# Tuning an antibody Fv against a transcriptional regulator

Our target is a transcriptional regulator, or possibly one domain of it, and our starting design is an antibody Fv.

Target: MSENRVTAAFEAAREKFDSFATVCGILDISNAYAYHVMKEGEMSLPCALKMEIILEGDITWRELCPRQAAKIDVVKERMTIAL

Starting design: VH: EVQLQQSGPELVKPGASVKISCKASGYTFTRSLMNWMKQSPEKSLEWIGEINFKTGEVTDNQKFKAKATLTVDKSSSTAYMQLKSLTSEDSAVYYCARLPDHYWGQGTSVTVSS VL: DIVLTQSPASLAVSLGQRATISCRASESKFLARMSIRQWYQQKPGQPPKVLIYADKYLQSGVPARFSGSGSGTDFSLNIHPVEEDDIAMYFCQQRTIGSVTFGGGTKLEIK

Predicted complex (target, then binder):
């Protein structure tokens, strides 16, 4: 498998749980979507948040959806400045 | 096997502080988050907060922000919770735990008595 | 602030019958999709023990007579058939990043 943080997260989750299918069930995603996000290195924010929870913080949601994390950081900075 | 060993029971006076320890042991020390819970005598459970072993970053329940300070010592794989300005309302059993995992410490009883 | 409303607060069930415990989260369905929801059993003098994780997955070593389900903001624990060893407190929990909330608890007794 390609070395990226999403792929590493699915490997860690598969070792923790019974099967790849179980991991996808916990995340409420299809197998096809899981392979897609592993290839892209970016999963949806809800999926990334769930993954961090089940991995007990070993891989963070920011690592799993870095583009969305960057967008969130821009919004947060603008809100902090406006206050 | 992962084990969470907490420090022993505390009997203290109002206004004092206590520091509870939670030592993680086993062959998996790489787990990043430790959670702390309070269980009152009425048996309700409340989340106090979590701390990241790697970064020291704390996320806490706002209710406990002024009451509890969470820290870690990476070299000893030990998490700490300090409770300050104790009152009788702080009398409870306190747990460390890895969530959503089933690994909980055995609990530390804190009794605040005048 | 997320509130978990757990019901009933106490439940008395005959041996061999079904016990059902419910939780409802005060949050929107969007936040529920970002959450992991669990059920705990706690016996006197012991820490809580996970029974069910992620709505429906049985924790290793937990008897198959325990089951869980979830839909939207509602999730439930089912015990069938109830046995004497099941006398305990039960708690629901919902975890998001940065927030962990417990239900108020249900005391299960055998009548």
């Amino acid at each position: 498998m390609s070395e990226n943080r999403v792929t590493a997260a699915f490997e860690a989750a598969r070792e923790k749980f019974d099967s790849f299918a179980t991991v996808c069930g916990i995340l409420d995603i299809s197998n096809a979507y899981a392979y897609h996000v592993m290839k892209e290195g970016e999963m949806s924010l809800p999926c990334a948040l769930k993954m961090e929870i089940i991995l007990e913080g070993d891989i963070t949601w920011r690592e799993l959806c870095p583009r969305q994390a960057a967008k969130i950081d821009v919004v947060k900075e603008r809100m902090t400045i406006a206050l | 096997e992962v084990q969470l060993q907490q420090s022993g029971p505390e009997l203290v006076k109002p206004g004092a502080s206590v520091k509870i320890s939670c030592k993680a042991s086993g062959y998996t020390f790489t787990r990043s988050l430790m959670n702390w819970m309070k269980q009152s005598p009425e048996k309700s459970l409340e989340w106090i907060g979590e701390i990241n072993f790697k970064t020291g970053e704390v996320t806490d329940n706002q209710k406990f922000k002024a009451k509890a300070t969470l820290t870690v010592d990476k070299s000893s794989s030990t998490a700490y919770m300090q409770l300050k300005s104790l009152t009788s309302e702080d009398s409870a059993v306190y747990y460390c735990a890895r969530l959503p995992d089933h690994y909980w410490g055995q609990g530390t009883s804190v009794t605040v008595s005048s | 602030d997320i509130v978990l409303t757990q019901s009933p607060a106490s439940l008395a069930v005959s041996l061999g019958q079904r016990a059902t415990i419910s939780c409802r989260a005060s949050e929107s369905k969007f936040l529920a999709r970002m959450s992991i929801r669990q059920w705990y059993q706690q016996k006197p003098g012991q820490p809580p023990k996970v029974l069910i994780y992620a709505d429906k997955y049985l924790q290793s070593g937990v008897p198959a007579r325990f089951s869980g389900s979830g839909s939207g903001t509602d999730f439930s624990l089912n015990i069938h058939p109830v046995e004497e060893d099941d006398i305990a407190m039960y708690f629901c929990q919902q975890r998001t990043i940065g927030s962990v909330t417990f239900g108020g608890g249900t005391k299960l007794e055998i009548k």

Every structure here is computed, and every binding outcome is inferred from those models rather than measured. Numbering runs sequentially along each chain. Binder residues carry a VH or VL prefix, and unprefixed residues belong to the target.

VH sits mainly on a target loop. VH R31 and VH R98 form salt bridges with E56, VH L33 hydrogen-bonds to its backbone, and VH S32 hydrogen-bonds to D58. In CDR-H3, VH P100 rests against I53 and I54, while VH D101 pairs with K16 but lies near the like-charged E56.

VL covers the neighboring helices. VL Y53, VL A54 and VL Y57 gather around I26, while VL M34, VL I36, VL R95 and VL I97 line the stretch from P46 to I54. This Fv is our first working design.

1. Does VH D101E with VL Y57S cost us anything in binding to the target? Prediction: yes, binding is lost. VH E101 keeps both the salt bridge to K16 and the unfavorable proximity to E56. The tyrosine at VL 57 lies across T22, G25 and I26, whereas serine only grazes I26. A flat ring suits the exposed helix surface at a glycine, so losing it may contribute. We keep the starting design.

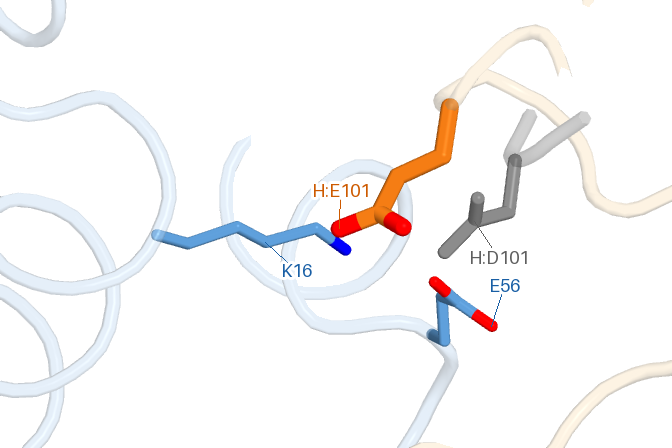
VH D101E beside target K16 and E56, with the old side chain gray, the new one orange and target residues blue. The close-ups each come from a single predicted structure, whose polar contacts are dashed; the description keeps to bonds found in a majority of the models.

2. If VH L33S and VL I36M/Y57Q were made, would binding suffer? Prediction: no, it would hold roughly steady. VH S33 still hydrogen-bonds to E56 but gives up leucine's packing, and VL M36 covers K50, I53 and I54 as isoleucine does. VL Q57 retains only I26, while VL M34 newly reaches L45. The contacts do not clearly explain why the losses are tolerated. The working design stays.

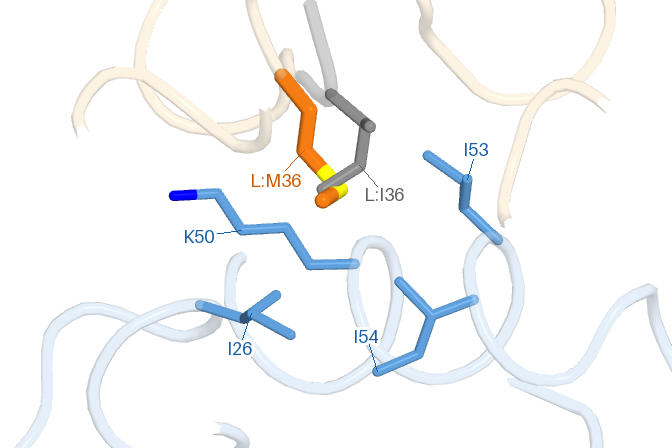
VL I36M with target I26, K50, I53 and I54.

3. Is VL Y57Q/T96S an improvement or a regression over the working design? Prediction: a regression in binding. Glutamine again leaves T22 and G25 uncovered, and VL 96 only brushes I53 as either residue. VL D55 gains a salt bridge to K50, but VL I36 slips off I54. Since VL Y57Q also appears in the previous, neutral mutant, its companions seem to matter. Neither substitution is kept.

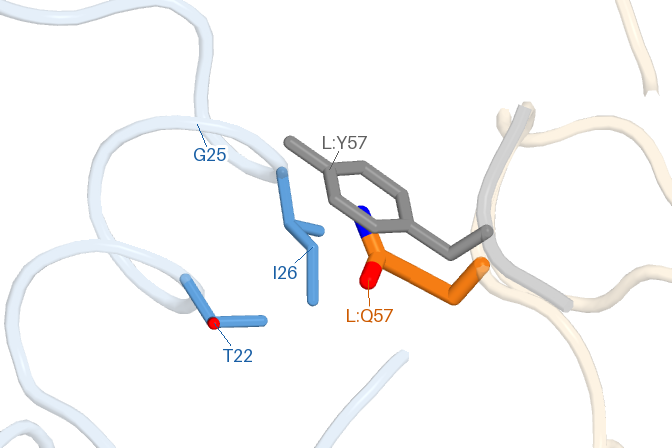
VL Y57Q with target T22, G25 and I26.

4. Do VH P100I/D101L and VL M34L cost us any binding? Prediction: no, the mutant gains binding. VH I100 meets I53, I54 and E56 as proline does, and VL L34 holds P46 but lets go of L49. VH L101 trades the K16 salt bridge for nonpolar contact with that lysine and removes a negative charge beside E56. That relief may outweigh the lost ion pair, though no single substitution can take the credit. All three enter the working design.

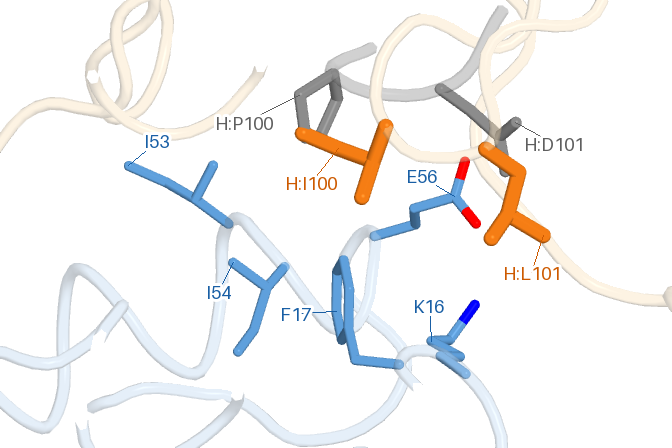
VH P100I/D101L among target K16, F17, I53, I54 and E56.

5. If we made VH R98L and VL Y57T/I97H, would binding suffer? Prediction: yes, it would. VH L98 cannot replace arginine's salt bridge to E56 and makes no lasting contact. VL T57 merely skims T22. VL H97 hydrogen-bonds to E52 but gives up isoleucine's packing against L49, E52 and I53. One new polar contact probably cannot repay all this, and the working design stands.

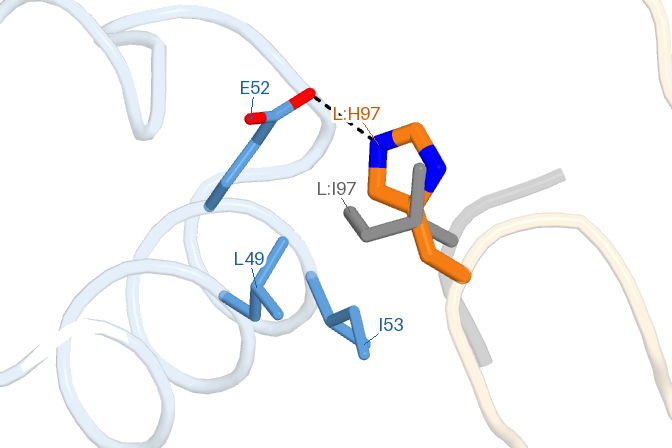
VL I97H with target L49, E52 and I53.

6. For binding, is VH H102G with VL R33S/R95K an improvement or a regression? Prediction: an improvement. Local contacts hardly change: VH 102 stays off the target, VL 33 only grazes K50, and VL K95 leans on I53 as arginine does. Elsewhere, VH S32 and VH L33 regain backbone hydrogen bonds to D58 and E56, respectively. Glycine might let CDR-H3 settle, or removing an arginine near K50 might ease repulsion, but the cause is unresolved. We carry all three forward.

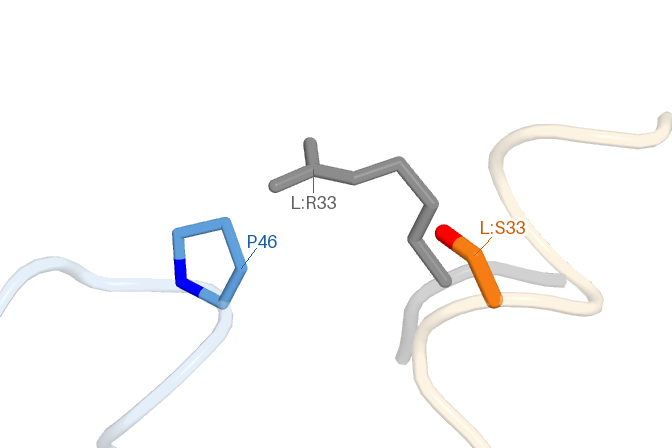
VL R33S with target P46.

7. Does VH R98Y with VL Y57W/K95F cost us binding? Prediction: yes, a great deal. Both new VL rings preserve the old contacts, tryptophan across T22, G25 and I26 and phenylalanine against I53. VH Y98, however, loses the E56 salt bridge and has no stable partner, and VH L33 comes away from G57. The missing arginine is a plausible cause, although the bulkier VL residues could also contribute. We keep none of them.

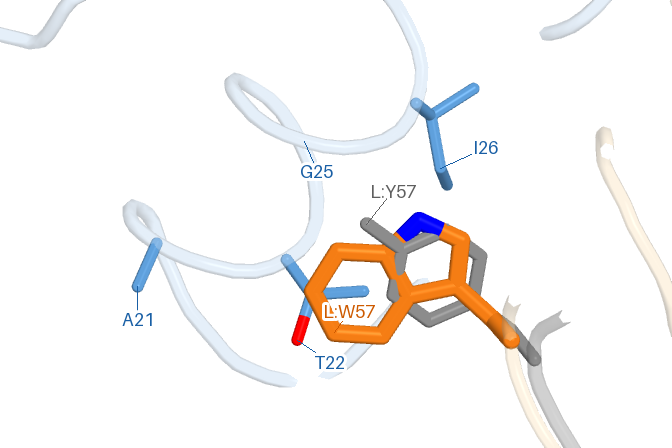
VL Y57W with target A21, T22, G25 and I26.

8. If VH I100P and VL L34M restored the original residues, would binding suffer? Prediction: no, it would stay about level. Proline keeps I53 and I54 but drops isoleucine's contacts with F17 and E56, while methionine reaches L49 again. Undoing both changes so little that VH D101L becomes the likeliest source of the gain in mutant 4, though the background has since changed. The working design retains VH I100 and VL L34.

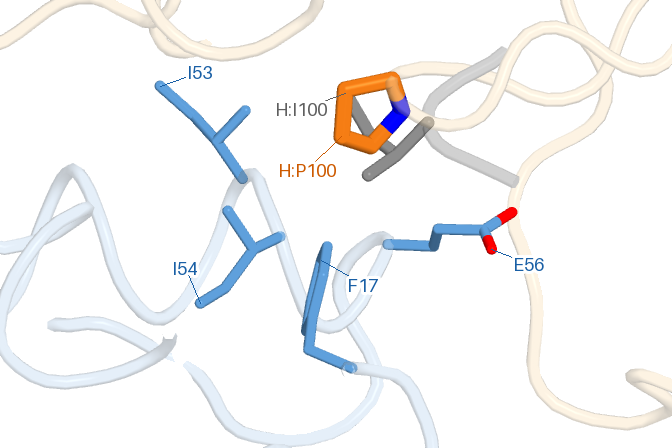
VH I100P with target F17, I53, I54 and E56.

9. Is VH F53P/I100P an improvement or a regression in binding? Prediction: an improvement. VH 53, in CDR-H2, has no persistent target contact before or after, and VH P100 again narrows its footprint to I53 and I54. Nearby, VH S32 loses its backbone hydrogen bond to D58 but now bonds to and rests against E56, while VH R31 settles against D58. Proline restricts the backbone, so a better loop shape is one possible explanation. Both substitutions join the working design.

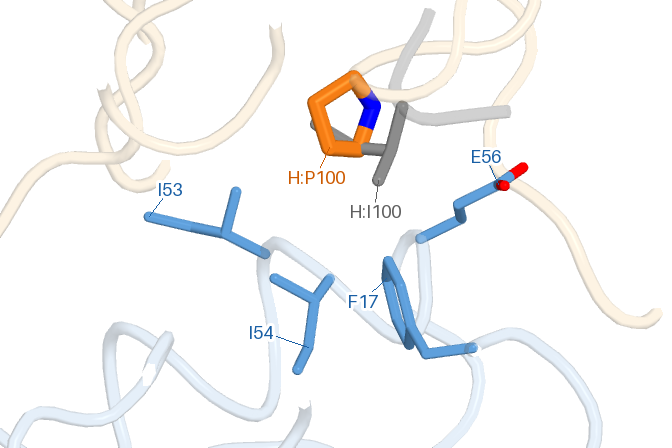
VH I100P beside target F17, I53, I54 and E56.

10. Does VH R31H/L99K cost us anything in binding? Prediction: yes, binding drops. VH R31 by now forms a salt bridge with D58, and the shorter, mostly neutral histidine keeps the contact without the ion pair. VH K99, like leucine, only brushes I53 and E56. VH K54 picks up a salt bridge to D58, but VH P100 loses I53, so replacing the charge pairing is apparently not enough. The working design is unchanged.

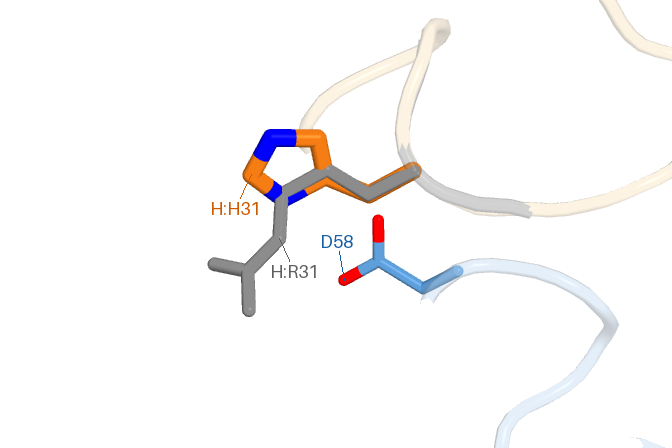
VH R31H with target D58.

11. If VH R98E and VL S33A/Y57I were made, would binding suffer? Prediction: yes, severely. The charge reversal gives VH E98 a salt bridge to K16 but puts an acid beside E56, much like the original VH D101. VL A33 stays peripheral to K50, and VL I57 only skims T22 and I26. Repulsion and lost ring packing may both be at work. We keep the working design.

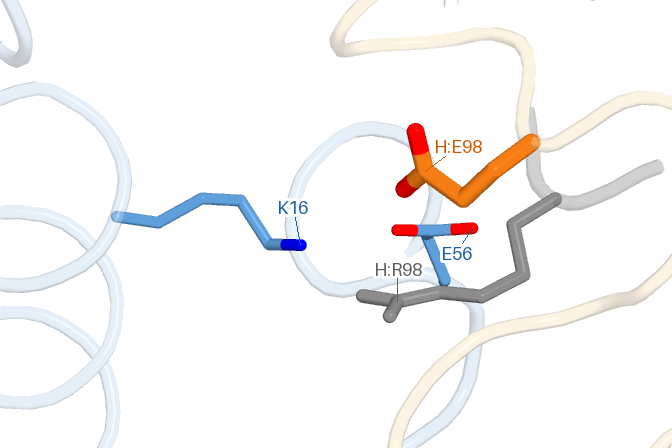
VH R98E with target K16 and E56.

12. Is VL Y53D/I97M an improvement or a regression? Prediction: a regression in binding. VL M97 preserves contact with L49, E52 and I53. The framework tyrosine at VL 53 covers F17 and I26, whereas aspartate scarcely reaches F17. A short, charged side chain is a poor match for that hydrophobic patch, making it the likelier culprit. Neither substitution is carried forward.

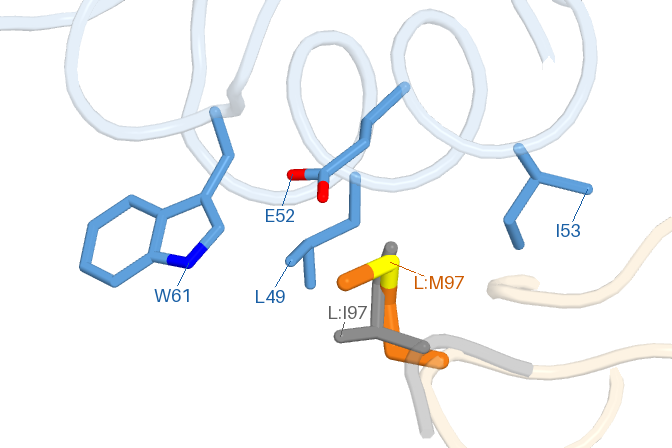
VL I97M with target L49, E52, I53 and W61.

13. Do VH R31L and VL S33F/I36G cost us binding? Prediction: yes, a very large amount. The mutant cannot be placed reliably on the target, so we can reason only from the old contacts. Leucine removes the charge that pairs with D58, glycine removes the side chain covering K50, I53 and I54, and phenylalanine adds bulk near K50. Any of these could matter, and the working design stays.

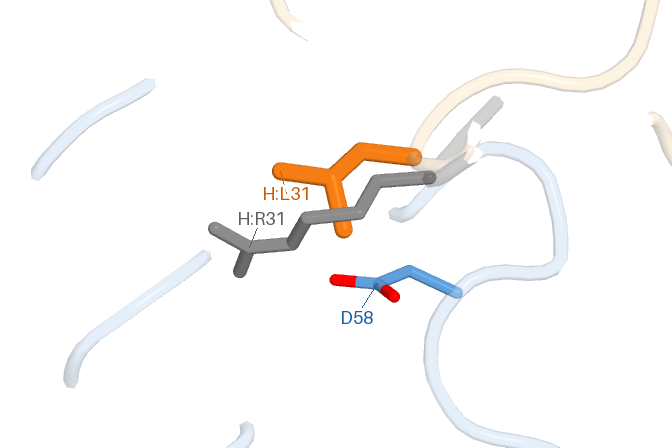
VH R31L near target D58, with the mutant laid onto the earlier design's pose.

14. If we made VH K54V/L101Y and VL S35I, would binding suffer? Prediction: yes, it would. VH Y101 hydrogen-bonds to the K16 backbone but abandons F17, which leucine contacts in the working design. VH V54 loses lysine's faint contact with D58, and VL I35 grazes K50 but no longer I53. The loss of nonpolar packing at F17 offers one explanation. We keep none of these.

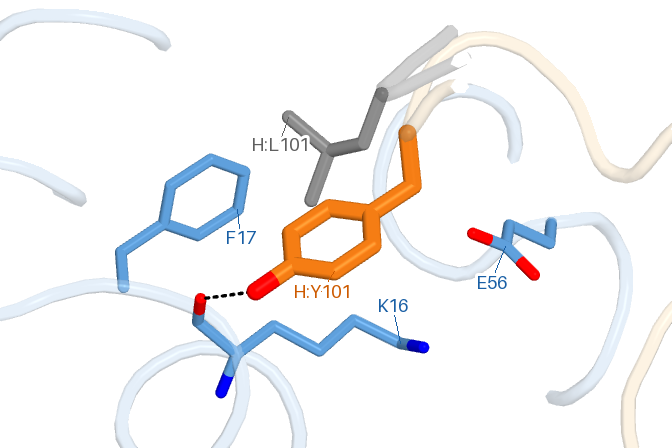
VH L101Y with target K16, F17 and E56.

15. In terms of binding, is VH R98Y/L101F an improvement or a regression? Prediction: a large regression. VH Y98 hydrogen-bonds to K16 and touches E56, but the salt bridge is gone. VH F101 lies against K16 rather than F17, while VH S32 loses its hydrogen bond to E56 and VH P100 loses I53. The pair of rings may fit this space poorly. The working design stands.

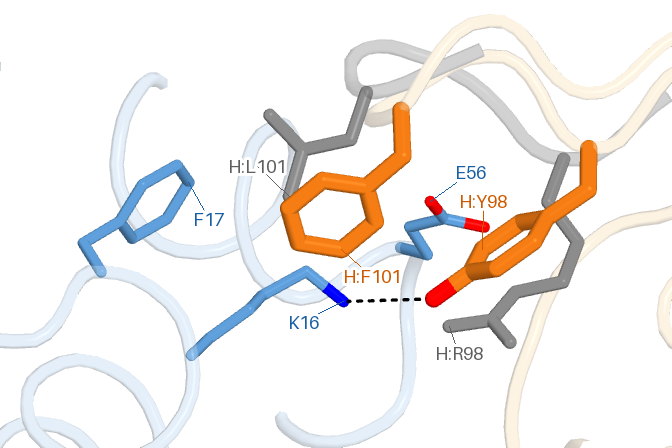
VH R98Y/L101F with target K16, F17 and E56.

The best design overall is mutant 9, which carries VH F53P/D101L/H102G and VL R33S/M34L/R95K relative to the start. It is predicted to bind far better than the starting Fv, with a confidently modelled interface.

Final design: VH: EVQLQQSGPELVKPGASVKISCKASGYTFTRSLMNWMKQSPEKSLEWIGEINPKTGEVTDNQKFKAKATLTVDKSSSTAYMQLKSLTSEDSAVYYCARLPLGYWGQGTSVTVSS VL: DIVLTQSPASLAVSLGQRATISCRASESKFLASLSIRQWYQQKPGQPPKVLIYADKYLQSGVPARFSGSGSGTDFSLNIHPVEEDDIAMYFCQQKTIGSVTFGGGTKLEIK

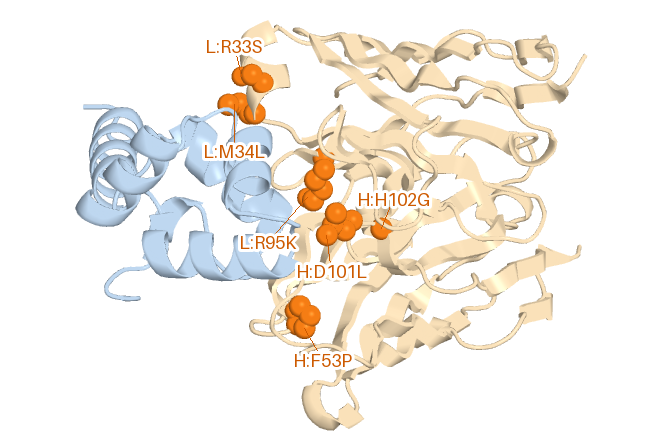
The final complex, with the target pale blue, the binder pale orange and side chains that differ from the start as orange spheres.

So what does this target want? At its acidic loop, the predictions favor positive charge and backbone pairing: arginine at VH 98 for E56, arginine at VH 31 for D58, and hydrogen bonds from VH S32 and VH L33 to E56. Every mutant that replaces VH R98 is predicted to bind less well, though each includes other substitutions. At VH 101, the models prefer leucine, which reaches F17, over an acid or a ring.

On the helices, the predictions favor nonpolar cover. Tyrosines at VL 53 and VL 57 shield F17, I26 and the surface around G25. VH P100, VL I36, VL I97 and VL K95 surround I53, and leucine or methionine at VL 34 meets P46. The models argue against placing an acid beside E56 even when it pairs with K16, shrinking the side chains over these hydrophobic patches, or trading their packing for a lone hydrogen bond.